# Editing a minibinder against a clostridial protein

Our target was the large polyvalent protein associated domain-containing protein from Clostridia, possibly just one domain of it.

Target sequence: MKIKIYQISTEKDKRNLLFMGFEFTQRHGGVDPTEYELVFEGEVEAKHLETVYYIFNTSSEMPAGYRGRSLSVSDVVVTEDGAFFCDSFGFTKLLEEFNVREGV

Starting minibinder, 89 residues: SMSYLIELVLEIIKSILVLARPYPEINKENIEDKKEKLRELLKKMSKEEIEIVLEEIKKIKEKEKSPAALELLAEIKEIAEEALKEKEQ

Predicted starting complex, target first:
Amino acid sequence: MKIKIYQISTEKDKRNLLFMGFEFTQRHGGVDPTEYELVFEGEVEAKHLETVYYIFNTSSEMPAGYRGRSLSVSDVVVTEDGAFFCDSFGFTKLLEEFNVREGV
Amino acid sequence: SMSYLIELVLEIIKSILVLARPYPEINKENIEDKKEKLRELLKKMSKEEIEIVLEEIKKIKEKEKSPAALELLAEIKEIAEEALKEKEQ
């Protein structure tokens, strides 16, 4: 599948939401794409998001061009089917658009 | 009521313990990143808040059955105890 992976930038994490679950994030203002940065864009051999999690937590199998931390809770995976928040157990589909604007 | 810093610490501990599940060896970097965040949060806490965290860790340990999770809890407790020592200076 073709994916993009976004992670909260430590410099932008004013709310301390890096590594926090979806419910906690929603109680504290929700997912804010401006706090995120793109760490991967490409195609991976995966049919399910759980396989994506596995790929990006196995350092010997990390795809070329990956620039981030191991895929973890608070990260967002964007596929052709939508944006998916990596929760403590599995993924939660975001109901609002997740658009990270690339800086100049 | 529980302070916001305590809520952050308990949430990060929860996210560490989830990684003790079926593939603990593949999650090593993920766990270390979260431990570093844990240390950062603990530095901002008062002595009294860290003592509350240590009590919550004890409650979690009493319910935990997984050997891998118990090992991580011991490491988490050690991190919190180091932070407590730093408050006693």

Let's begin with the site. Target loops offered the hydrophobic F19, M20 and F89 and the polar N16, S70, S72 and S88, while target helices added F24, H28, Y53, Y54 and N57. The binder's first helix lay against M20, F24 and F89, and its second met F19, Y53, N57 and S72.

Every structure and binding effect I'll describe was computed, and none was measured. In each round, a script edited the best binder so far, which I'll call the parent sequence.

## Round 1: K34I

Our model estimated that K34I boosted binding. On the binder's second helix, lysine had rested against target F19 and hydrogen-bonded to target S72. Isoleucine kept only the F19 contact, and a nonpolar side chain plausibly suited that ring better. Binder S15 also gained a hydrogen bond to the F19 backbone. The edit was kept.

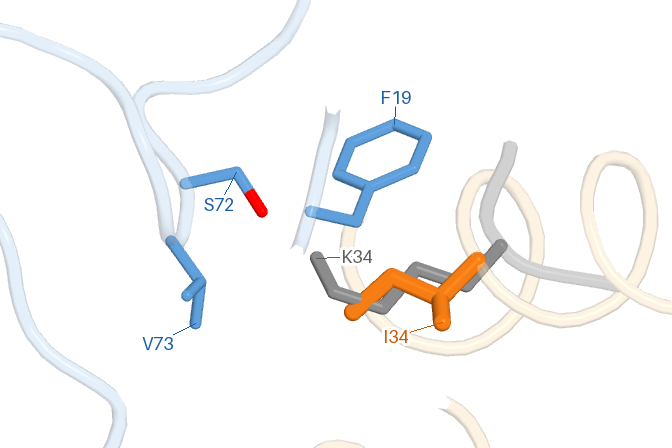
K34I, with the old side chain gray, the new one orange, and target F19, S72 and V73 blue. In every panel, a dashed line is a polar contact in that particular model; some don't hold up in repeat predictions, and the text doesn't count them.

## Round 2: P22K+I26A+A68P

Introduced into the parent sequence, P22K+I26A+A68P produced a predicted gain in binding. Binder position 22 only grazed target F89 either way, position 68 had no lasting target contact, and A26 gave up packing against target Y54. Elsewhere, binder S15 switched its hydrogen bond to target S88, and binder K37 reached the target L18 backbone. These contacts don't single out a cause. All three edits went forward.

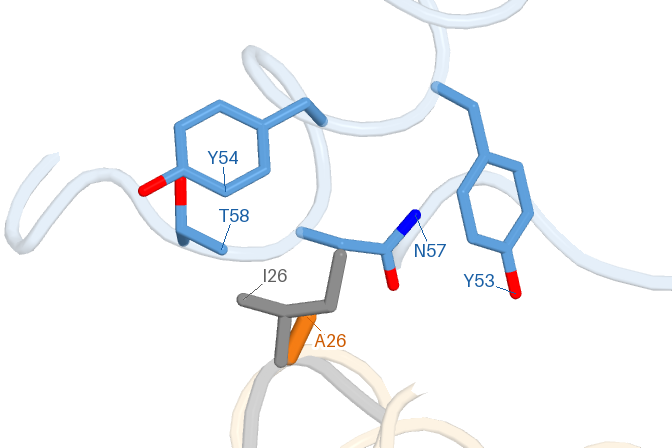
I26A beside target Y54, N57 and T58.

## Round 3: Y23R

Owing to Y23R, the modelled complex weakened sharply. This binder loop tyrosine had only brushed target E50, yet with arginine there, the binder could not be placed reliably. So faint a contact doesn't explain the loss. The parent sequence stayed.

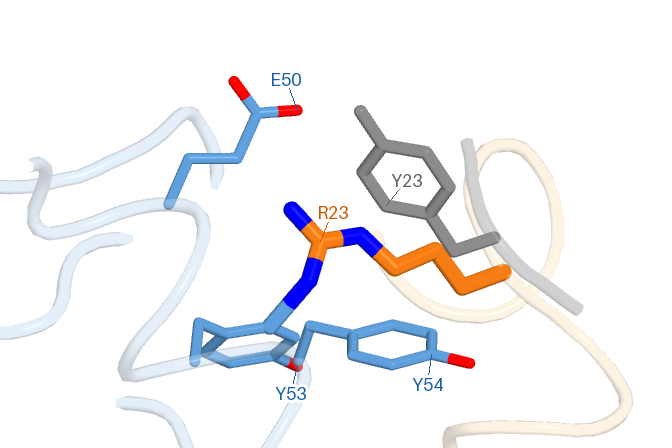
Y23R near target E50, Y53 and Y54.

## Round 4: I12W+I34M

With I12W+I34M applied, predicted binding went down. Binder position 12, on the first helix, still touched target M20, and position 34 still touched target F19. Perhaps the bulky tryptophan or the flexible methionine fitted less well, but we can't separate them. Neither was kept.

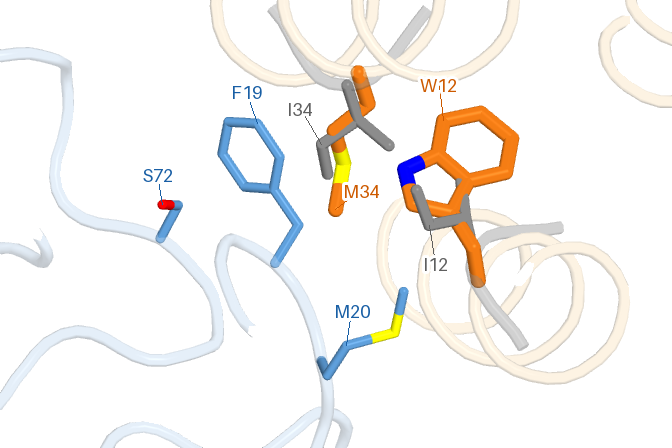
I12W+I34M with target F19, M20 and S72.

## Round 5: Y4K+L8K+A26P

Scoring Y4K+L8K+A26P suggested much poorer predicted binding, and no reliable arrangement emerged. Binder Y4 had leaned on target H28 and hydrogen-bonded to the target R15 backbone, while binder L8 nestled among target N16, M20 and F24. Lysines may have spoiled that packing, or proline may have disturbed the second helix. All were discarded.

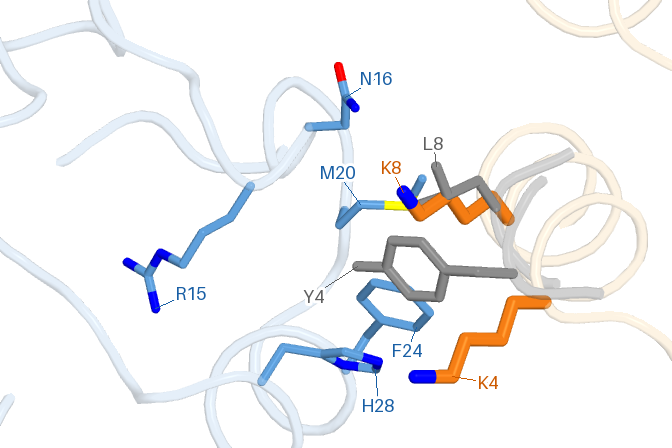
Y4K+L8K with target R15, N16, M20, F24 and H28.

## Round 6: L41Y

Next came L41Y, and binding held about steady, per the model. On the second helix, tyrosine settled against target N16, which leucine had hardly reached. Salt bridges formed to target R27 and E50, but binder S15 and K37 lost polar contacts, so gains and losses may have cancelled. Leucine stayed.

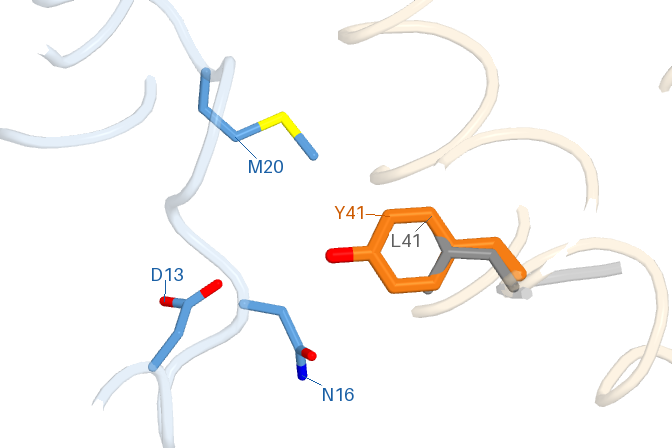
L41Y near target D13, N16 and M20.

## Round 7: Y4K+N30I

Our model estimated that Y4K+N30I greatly diminished binding. Binder N30, on the second helix, had hydrogen-bonded to target Y53, N57 and the L71 backbone, which an isoleucine side chain cannot do. With the binder's Y4 ring gone too, no dependable complex appeared. Either edit could have been responsible, and both were dropped.

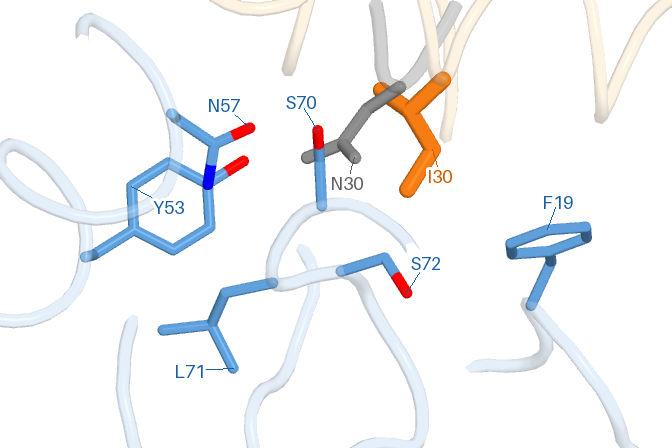
N30I among target Y53, N57, L71 and S72.

## Round 8: S15V

Introduced into the parent sequence, S15V produced a computed gain in binding. This first-helix position traded a hydrogen bond to target S88 for packing against target V73. Here a hydrophobic contact was apparently worth more than a polar one, which has to compete with water. Valine went forward.

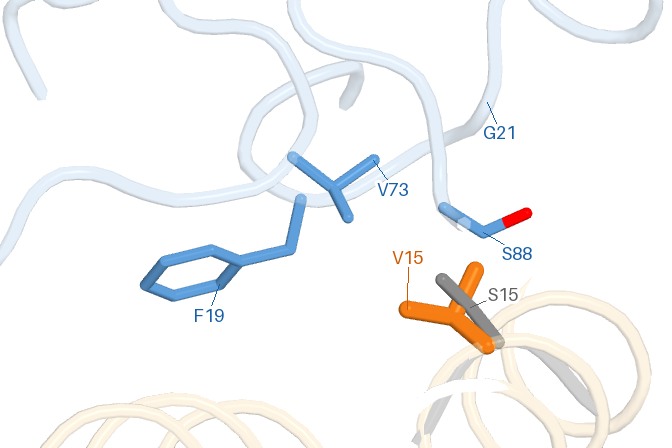
S15V beside target V73 and S88.

## Round 9: L8K+K43E

Owing to L8K+K43E, the predicted complex weakened. Binder K8 kept leucine's neighbours and even added hydrogen bonds to the target R15 and N16 backbones, though binder K37 lost its salt bridge to target D13. Position 43 made no lasting target contact, so I suspect the cost came from placing a charge against target M20 and F24. Neither edit survived.

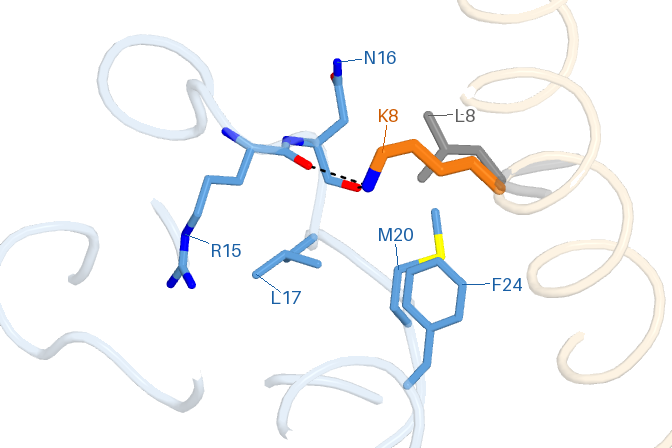
L8K among target R15, N16, M20 and F24.

## Round 10: L8E+I12M+A26S

With L8E+I12M+A26S applied, predicted binding fell steeply. Binder E8 lost touch with target F24, while positions 12 and 26 kept their neighbours. The hydrogen bond from binder E11 to the target G21 backbone also went, as did the salt bridge to target D13. Charge at position 8 was again a plausible, though unisolated, cause. The parent sequence stood.

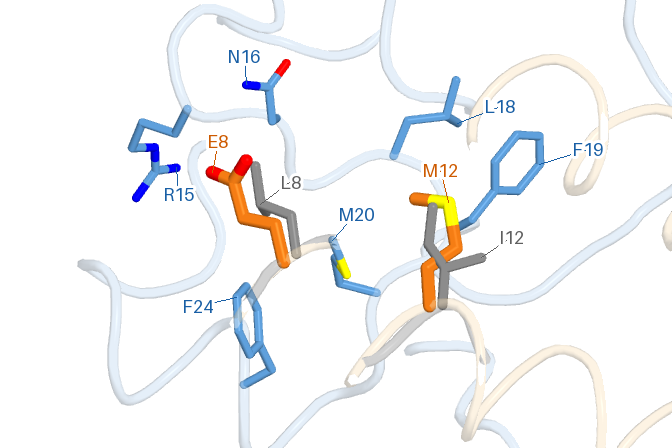
L8E+I12M with target N16, M20 and F24.

## Round 11: E25A+A26I

Scoring E25A+A26I suggested better binding in the model. Binder position 25, in a loop, had no regular target partner before or after. Isoleucine at 26 recovered its packing against target Y54, which hints that round 2 succeeded despite I26A, although neither round isolated that position. Both edits were kept.

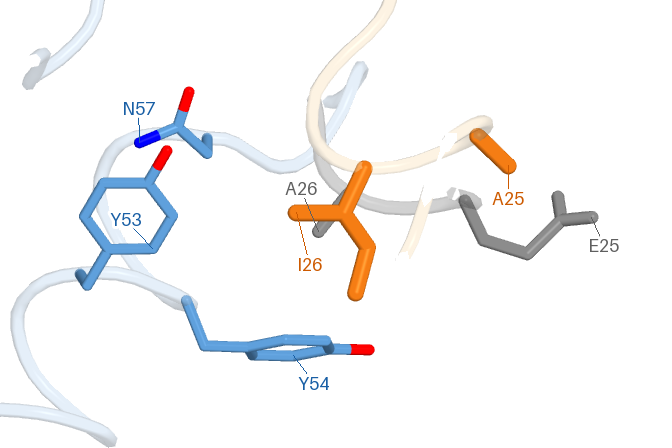
E25A+A26I with target Y53, Y54 and N57.

## Round 12: I26S+N30L

Then I26S+N30L was tried, and binding dropped heavily, per the model. Binder S26 touched target T58 in place of Y54. Binder L30 lay against target F19 and S72 but made none of asparagine's hydrogen bonds, and binder N27 and E29 lost theirs too. The damage seemed to spread along the second helix. Both edits were set aside.

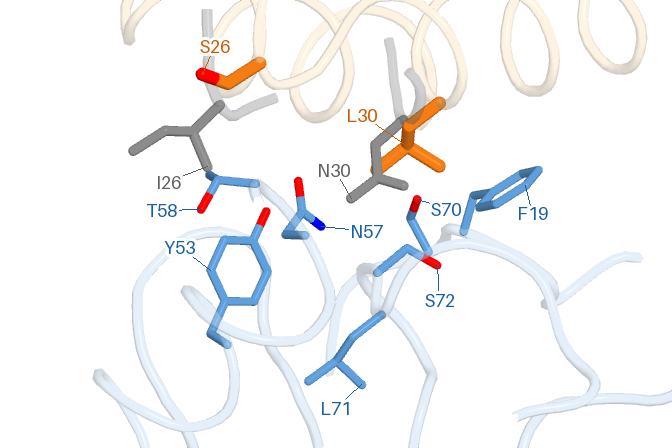
I26S+N30L with target F19, Y53, N57, T58 and S72.

## Round 13: E29S

Our model estimated that E29S left binding essentially unchanged. The shorter side chain, on the second helix, lost its hydrogen bond to target S70, and binder E11 lost its bond to the target G21 backbone. Those bonds apparently contributed little overall. Glutamate remained.

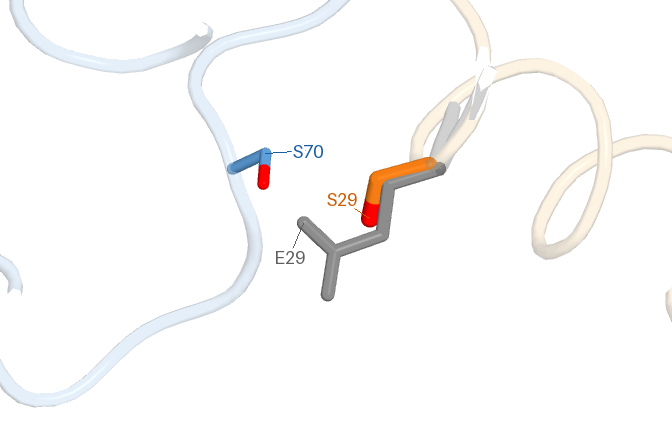
E29S beside target S70.

## Round 14: N30D

Introduced into the parent sequence, N30D produced a large loss in predicted binding. Aspartate hydrogen-bonded to target S72 but lost target Y53, N57 and the L71 backbone. Notice how little the shape changed: a neutral amide became a charged carboxylate that cannot donate hydrogen bonds. Because this edit stood alone, it was our best evidence that the amide mattered. Asparagine stayed.

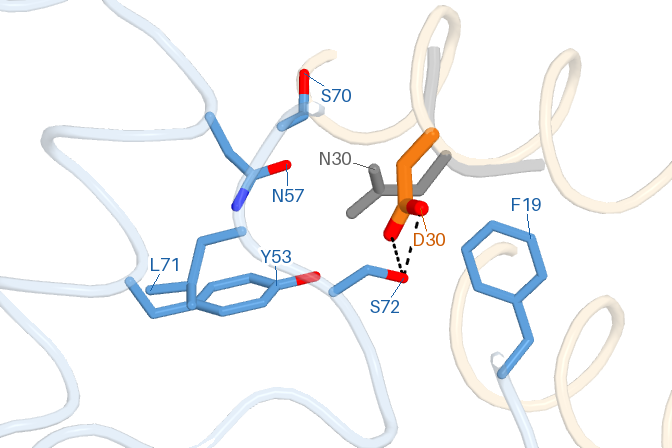
N30D among target Y53, N57, L71 and S72.

## Round 15: I26E+N30V

Owing to I26E+N30V, the modelled complex weakened. Binder E26 still reached target Y54, along with T58, while binder V30 touched target S72 without asparagine's hydrogen bonds. That probably drove the loss, though the contacts don't settle why it was milder than in the other rounds that changed position 30. Neither edit was kept.

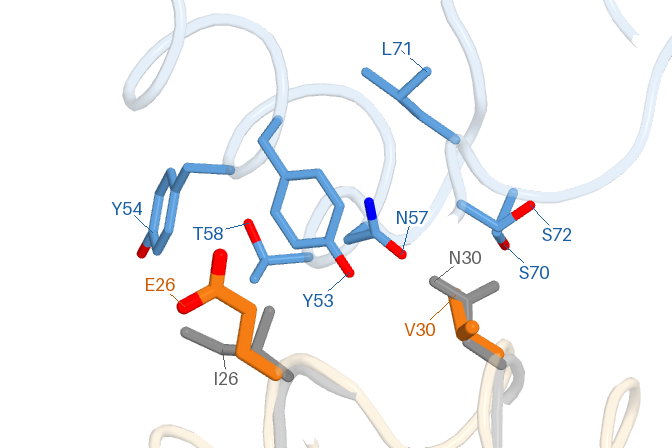
I26E+N30V with target Y54, N57, T58 and S72.

## Round 16: I12G+V18N

With I12G+V18N applied, predicted binding went up. On the first helix, binder V18 had simply touched target S88, whereas asparagine hydrogen-bonded to it and also met target F89. Glycine at 12 nearly let go of target M20, while binder K37 came against M20 and gave up its salt bridge to target D13. The new bond, the repacking or both may have helped. Both edits were kept.

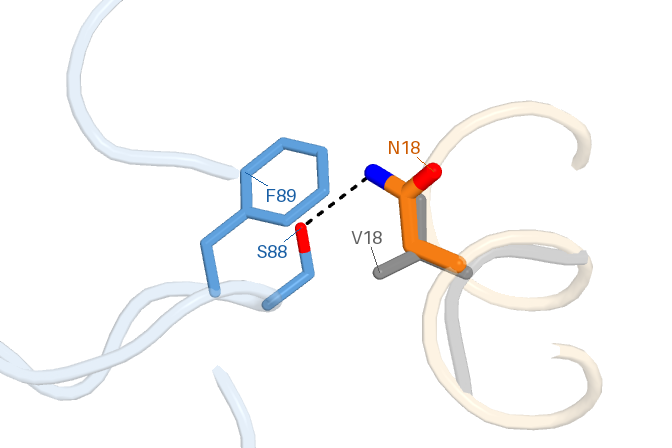
V18N beside target S88 and F89.

## What this target wants from a binder

Round 16 gave the best design overall, with predicted binding far better than at the start. Its net edits were I12G+S15V+V18N+P22K+E25A+K34I+A68P.

Final sequence: SMSYLIELVLEGIKVILNLARKYPAINKENIEDIKEKLRELLKKMSKEEIEIVLEEIKKIKEKEKSPPALELLAEIKEIAEEALKEKEQ

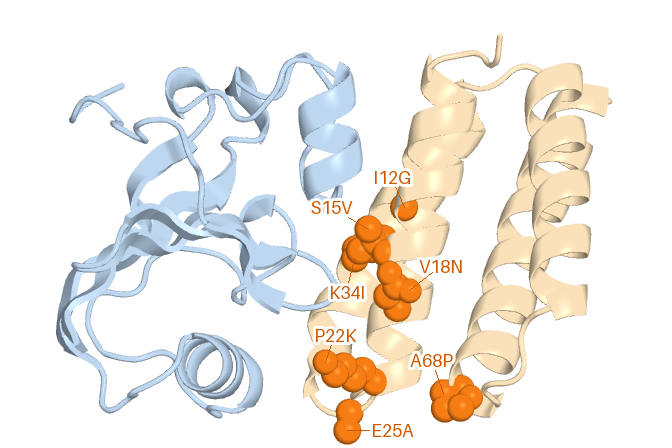
The final complex, with the target pale blue, the binder pale orange, and side chains that differ from the start as orange spheres.

So what should you take home? On the binder's second helix, the predictions favored asparagine at 30, hydrogen-bonded to target Y53, N57 and the L71 backbone. Around it they favored hydrophobic packing: isoleucine at 34 against target F19 and, less certainly, at 26 against target Y54.

On the first helix, they favored valine at 15 against target V73. Combined edits also pointed to tyrosine at 4 by target H28, leucine at 8 against target M20 and F24, and glycine at 12 together with an asparagine at 18 that bonded to target S88.

The predictions argued against aspartate or hydrophobic residues at 30, arginine at 23 and, more tentatively, charge at 4 or 8 and extra bulk at 12. Overall, they favored a binder that met the target's hydrophobic patches with nonpolar side chains and kept a neutral amide at position 30.